The target is the HigA family addiction module antidote protein from Parasutterella.

Target sequence: MIDLSSIHPGTILKTVFLEPLGITPYRLAKDIGVPQTRISQILAEKRSVSADTALRLSRYFGLDDNFFLVAQASYELSRTRPLIEDELRHIKPFNPAAETNDES

Starting minibinder sequence: QPLKFVKKEAPDFDSAEEFLAYILGKFHEKLERYEIEGKLTKEQVKEKLEYAAREISKHVGDPKQIKEFVEELLAQ

Folding the sequences together gives this model.
Amino acid sequence: MIDLSSIHPGTILKTVFLEPLGITPYRLAKDIGVPQTRISQILAEKRSVSADTALRLSRYFGLDDNFFLVAQASYELSRTRPLIEDELRHIKPFNPAAETNDES
Amino acid sequence: QPLKFVKKEAPDFDSAEEFLAYILGKFHEKLERYEIEGKLTKEQVKEKLEYAAREISKHVGDPKQIKEFVEELLAQ
Repeated sequence: MIDLSSIHPGTILKTVFLEPLGITPYRLAKDIGVPQTRISQILAEKRSVSADTALRLSRYFGLDDNFFLVAQASYELSRTRPLIEDELRHIKPFNPAAETNDES
Repeated sequence: QPLKFVKKEAPDFDSAEEFLAYILGKFHEKLERYEIEGKLTKEQVKEKLEYAAREISKHVGDPKQIKEFVEELLAQ
């Protein structure tokens, strides 16, 4: 099943921030001091948002510093979880009380 | 300054719809700031939030929840 909760931070940037506010990718790149190709690749979902870019975007839009990093992490987890779910089910949480074999 | 342990929960989203509600809530807060600063009218805040919600809802399986959430935000 494709995880429909997995929304790339570039799509969030485009549809929630740029389009409603009428900000072009060219103006965004210029205003936050990054190459336009970096912005276009993020918007096309071809590049992840690095910490450097995330901080610049958050400053530009007046958001918490971690806003786009949270979006990036959520996207990455949503893409990865279905691929390894069977293995995750076999990992038992650490239990310090259950680790003792003192059956004397 | 005394240190203290403050347990903060990171956002834990059960669905794409919950994640988008978080995103749209943050966007709405920014739009309200613009309104307070005289940069947007109240009607423009409504229009921009509704636009963002409509466009991002195309990426989820249950856009009804997003629509209801936005209606609640705007009714505050």

All structures and outcomes described here come from computed predictions, not from measurement.

The first design substitutes Y to W at position 22, in the binder's first helix, where tyrosine rests against target F67. Swapped into the starting sequence, the substitution boosts predicted binding. Tryptophan keeps that contact and reaches target V70, probably because its larger ring covers more nonpolar surface. This design becomes the reference, the best so far, on which designs are built and judged until one improves on it.

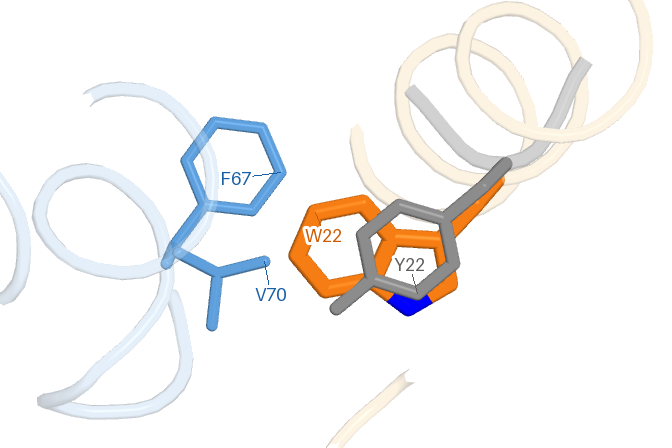
Y to W at position 22 beside target F67 and V70, with the old side chain gray, the new one orange and target residues blue. Each close-up shows one of several predicted models, with close polar atoms joined by dashes; the text counts only contacts that most of the models share.

The next design combines I to Y at position 23 with Y to N at position 51, in the second helix. The isoleucine touches target I12, V16 and F67; the tyrosine meets target P20 and hydrogen-bonds to E19. This binder is predicted to engage far less tightly than the reference. No reliable pose emerges, so crowding at 23 and lost contact at 51 both remain possible causes.

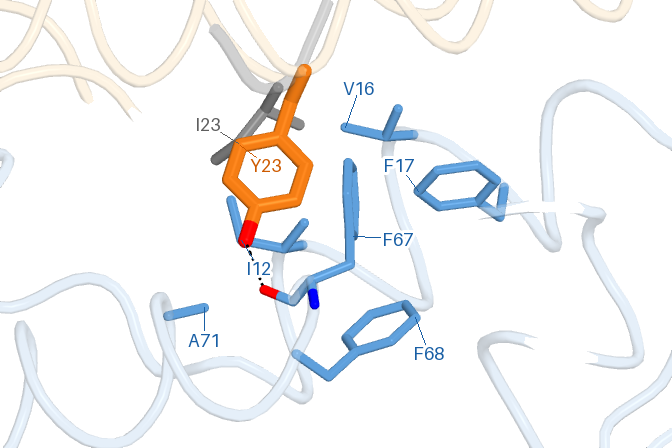
I to Y at position 23 among target I12, V16, F17 and F67.

S to Y at position 15 replaces a loop serine that grazes target L4. The modelled complex is weaker. Tyrosine finds no lasting partner, while binder I56 gains target I7; these contacts do not explain the loss.

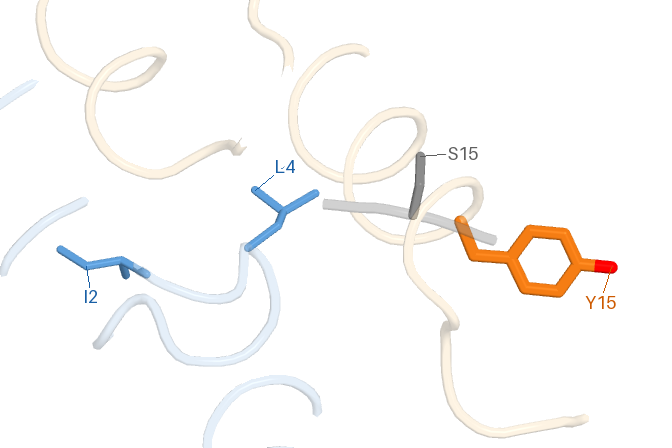
S to Y at position 15 near target I2 and L4.

K to I at position 48 replaces a second-helix lysine hydrogen-bonded to the backbone of target P20. Against the reference, the predicted outcome is a large loss. The binder cannot be placed with confidence, plausibly because isoleucine's side chain cannot donate that bond.

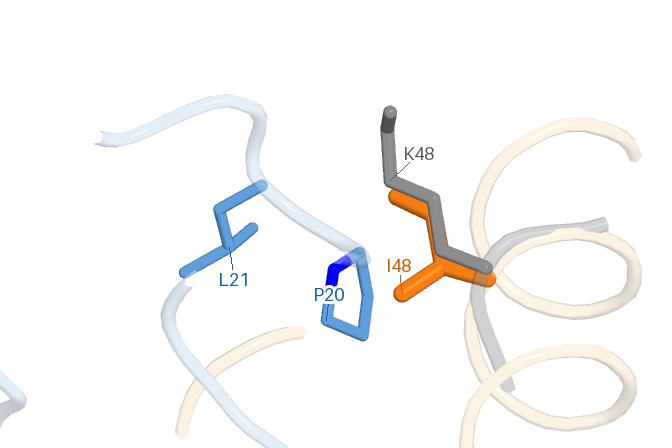
K to I at position 48 beside target P20 and L21.

L to R at position 31 alters a first-helix leucine that brushes target L21. It leaves a much weaker predicted binder. The pose is uncertain, but a charge may be poorly accommodated beside this nonpolar patch.

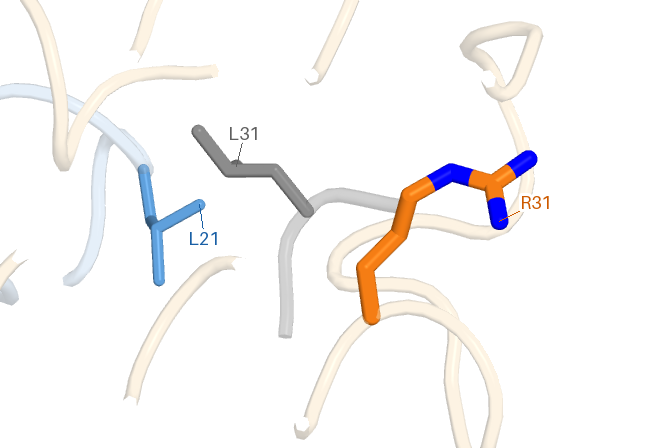
L to R at position 31 near target L21, superimposed on the earlier design's pose.

A to S at position 10 accompanies K to S at position 26. The loop alanine has no stable target contact, whereas the first-helix lysine lies against target F67 and forms a salt bridge with D64. The pair is favorable for predicted binding. Binder S10 skims target V70 and binder S26 retains target F67, although binder L20 loses target I7. The salt bridge appears dispensable, perhaps because it scarcely repays the cost of desolvating its charges. Neither substitution can be credited alone, and both enter the reference.

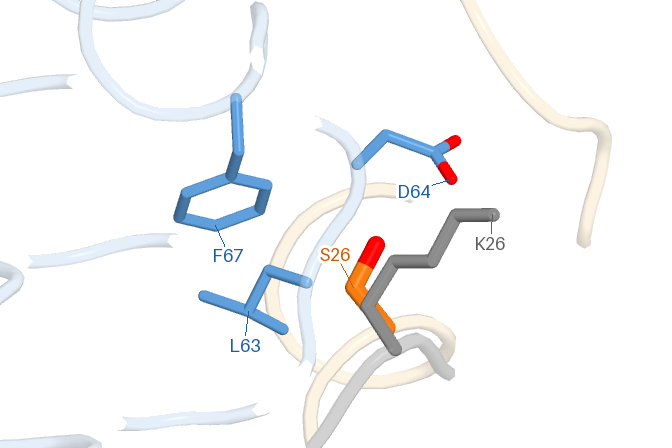
K to S at position 26 beside target L63, D64 and F67.

S to T at position 10 is paired with Y to W at position 51, changing the light touch on target V70 and the contacts with target E19 and P20. Together they impair predicted binding. Threonine makes no steady contact, and tryptophan keeps only target P20. Losing the hydrogen bond to E19 may contribute, as may the separation of binder P11 from target L77.

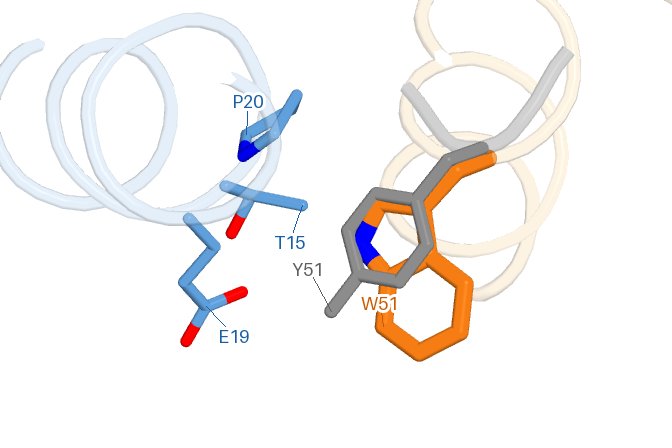
Y to W at position 51 near target T15, E19 and P20.

Another design joins L to F at position 31, bordering target L21, with V to I at position 60, a loop site touching target L4. It is expected to bind far less tightly than the reference. Phenylalanine settles against target L21 as binder F27 loses that contact, and isoleucine leaves target L4. Competition between the rings is plausible, but the two substitutions are not separated.

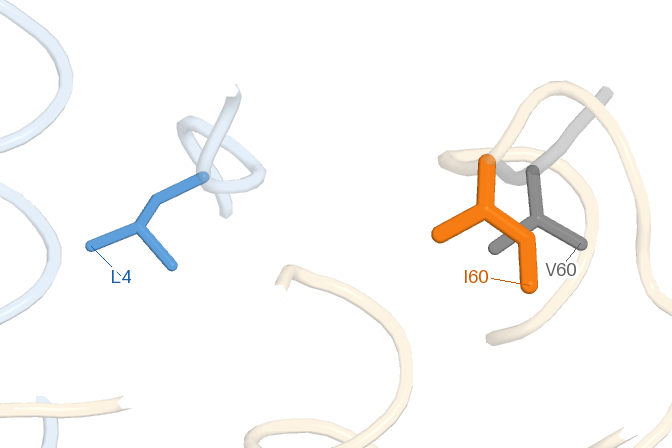
V to I at position 60 near target L4.

I to L at position 56 reshapes a second-helix side chain touching target I7 and V16. The modelled complex is about as tight as before. Leucine keeps only V16, but gains elsewhere, including binder L20 against target I7, may compensate. The reference retains isoleucine.

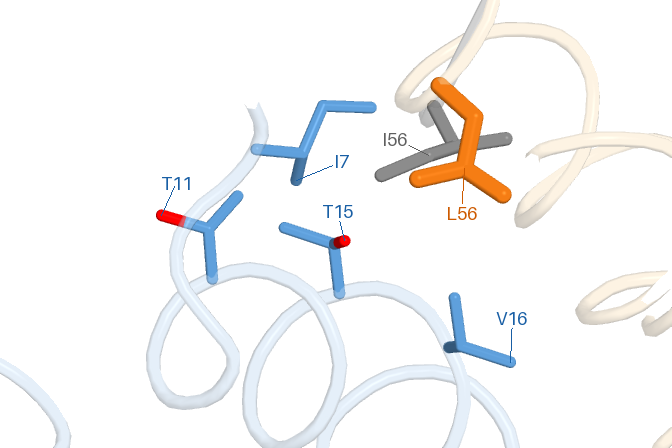
I to L at position 56 among target I7, T11, T15 and V16.

F to Q at position 27 replaces a first-helix ring nestled among target V16, F17, P20 and L21. The computed outcome is a loss. Glutamine still touches V16 and F17 and hydrogen-bonds to the V16 backbone, which apparently cannot make up for the reduced nonpolar coverage.

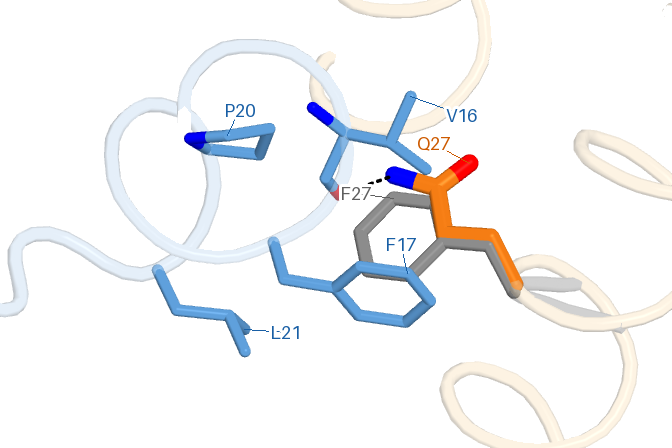
F to Q at position 27 among target V16, F17, P20 and L21.

L to M at position 31 returns to the leucine at the edge of target L21. It leaves a roughly equal predicted binder and is not kept. Methionine meets L21 more fully, suggesting that a flexible, uncharged chain fits here but adds little.

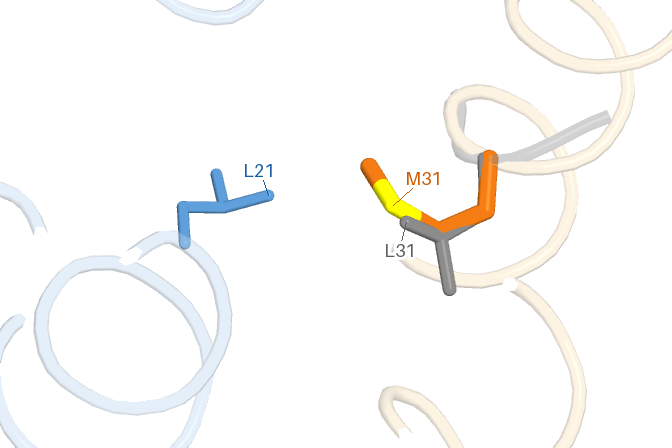
L to M at position 31 beside target L21.

F to M at position 27 comes with A to Y at position 52. The phenylalanine spans target V16, F17, P20 and L21, and the second-helix alanine also abuts V16. The combination is strongly unfavorable for predicted binding. With no dependable pose, the cause could be the missing ring, a tyrosine forced into an alanine's space, or both.

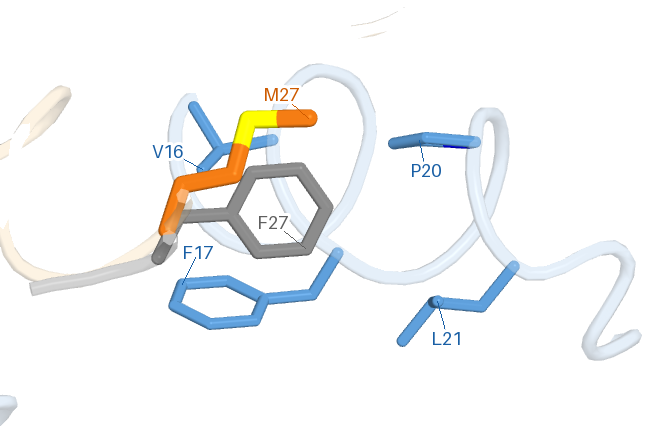
F to M at position 27 among target V16, F17, P20 and L21.

D to E at position 12 changes a loop residue without a steady partner, while H to Y at position 59 changes a second-helix ring lying on target I7 and T11. The pair scarcely alters predicted binding and is not adopted. Glutamate remains unengaged, and tyrosine keeps both contacts while adding target S6, so one ring seems able to replace the other.

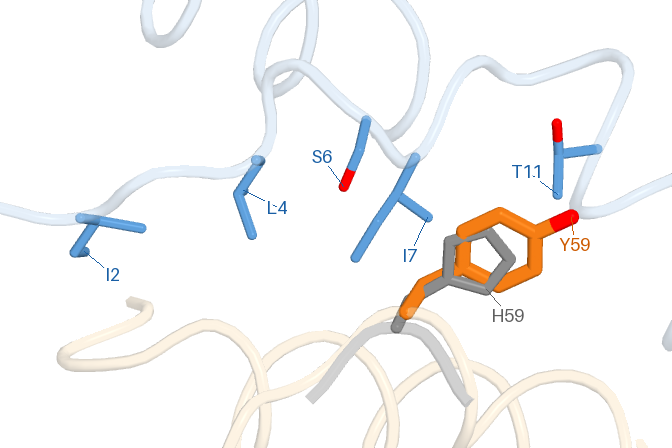
H to Y at position 59 near target S6, I7 and T11.

E to F at position 17 replaces a first-helix glutamate in marginal contact with target L4. This binder is predicted to engage less tightly than the reference. Phenylalanine finds no stable contact, and binder K30 loses target G62 while other contacts form. These mixed shifts offer no clear explanation.

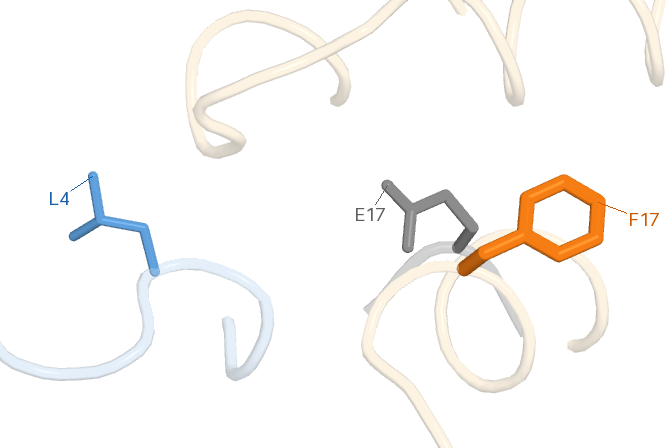
E to F at position 17 near target L4.

S to L at position 26, against target F67, is combined with H to L at position 59, against target I7 and T11. The modelled complex is much weaker. Binder L26 keeps target F67, but binder L59 only grazes target T11, and binder F13 loses target V70. Removing the ring at 59 may matter, although added bulk at 26 cannot be excluded.

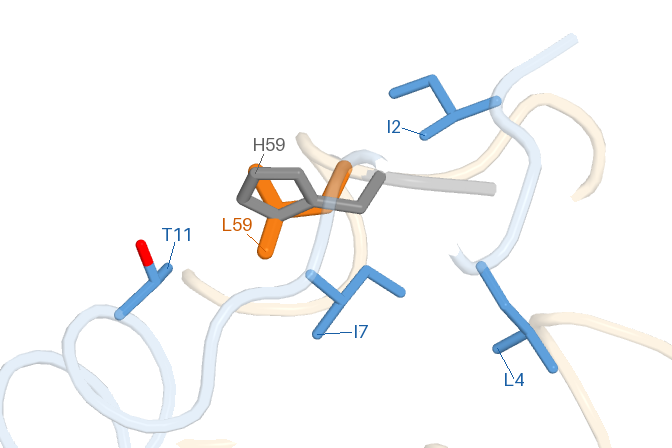
H to L at position 59 near target I7 and T11.

W to Y at position 22 restores the starting residue where tryptophan now covers target F67, V70 and A71. Relative to the reference, the predicted outcome is a large loss. Tyrosine hydrogen-bonds to target D64 but keeps only F67 of the former partners, again suggesting that broad nonpolar coverage matters more here than a polar bond.

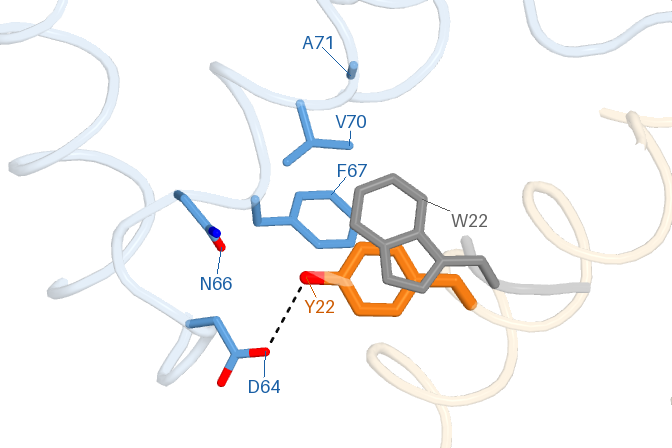
W to Y at position 22 beside target D64, F67, V70 and A71.

K to M at position 30 replaces a first-helix lysine lying against target F61 and G62. It leaves a stronger predicted binder, which becomes the reference. Methionine contacts target F17, L21 and F61, and binder R33 gains a hydrogen bond to the backbone of target G62. An uncharged chain probably suits this hydrophobic cluster better than lysine does.

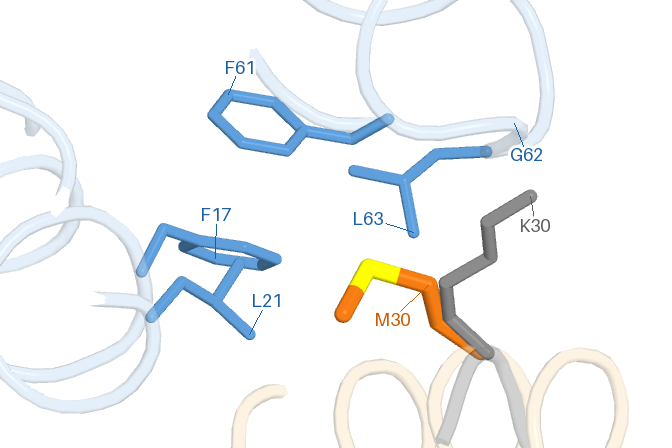
K to M at position 30 among target F17, L21, F61 and G62.

I to L at position 56 recurs in this background, where isoleucine touches target T15 and V16. It is essentially neutral for predicted binding and is not retained. Leucine again keeps V16, suggesting that either isomer supplies the contact needed.

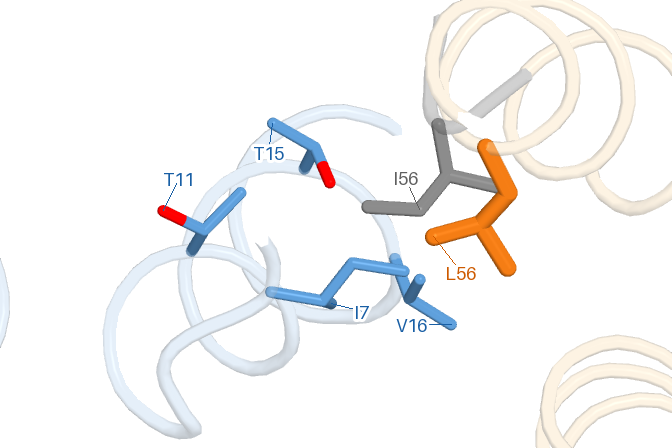
I to L at position 56 near target T11, T15 and V16.

F to Y at position 19 is tested with I to E at position 56. The first-helix phenylalanine touches target I12, A71 and S74, and the isoleucine target T15 and V16. Together the substitutions impair predicted binding. Tyrosine hydrogen-bonds to the target backbone at I7 and A71 but loses I12, while glutamate hydrogen-bonds to target T15 and stays against V16. Burying polar groups may cost more than these bonds return, though neither substitution is isolated.

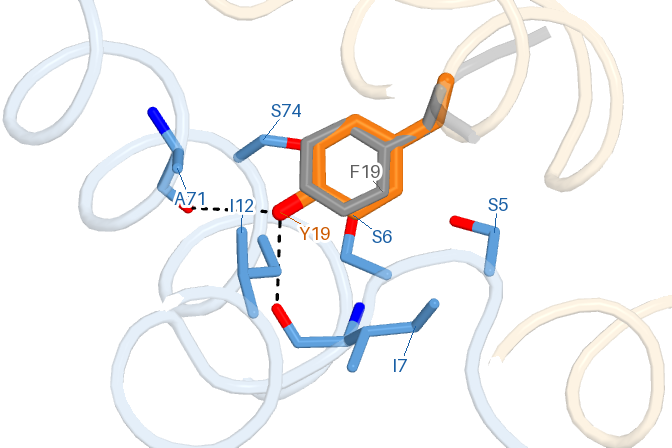
F to Y at position 19 among target I7, I12, A71 and S74.

The best design overall carries A to S at position 10, Y to W at position 22, K to S at position 26 and K to M at position 30. It is predicted to bind far better than the start, with a confidently modelled interface.

Its sequence: QPLKFVKKESPDFDSAEEFLAWILGSFHEMLERYEIEGKLTKEQVKEKLEYAAREISKHVGDPKQIKEFVEELLAQ

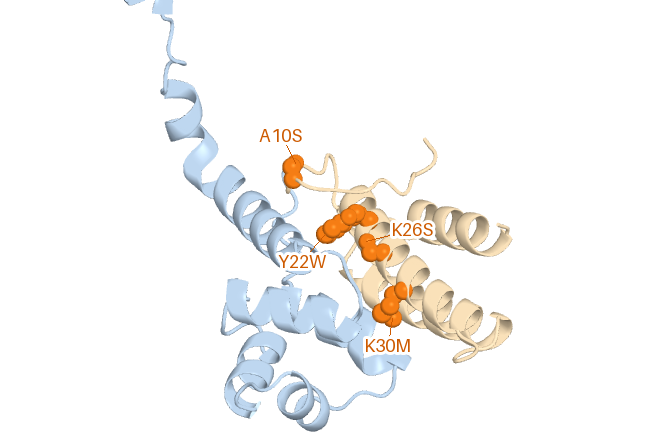
The final complex, with the target pale blue, the binder pale orange and side chains that differ from the start as orange spheres.

The predictions favor a largely hydrophobic face on the binder's first helix: tryptophan at 22 over target F67, V70 and A71, phenylalanine at 27 among target V16, F17, P20 and L21, and methionine at 30 against target F17, L21 and F61. On the second helix they favor lysine at 48, bonded to the backbone of target P20. Leucine or methionine serves at 31, and isoleucine or leucine at 56. Paired substitutions give less direct support for binder F19, I23 and Y51, small residues at 26 and 52, and a ring at 59.

The predictions disfavor arginine at 31, aromatic residues at the peripheral positions 15 and 17, and giving up nonpolar contact for a hydrogen bond at 22 or 27.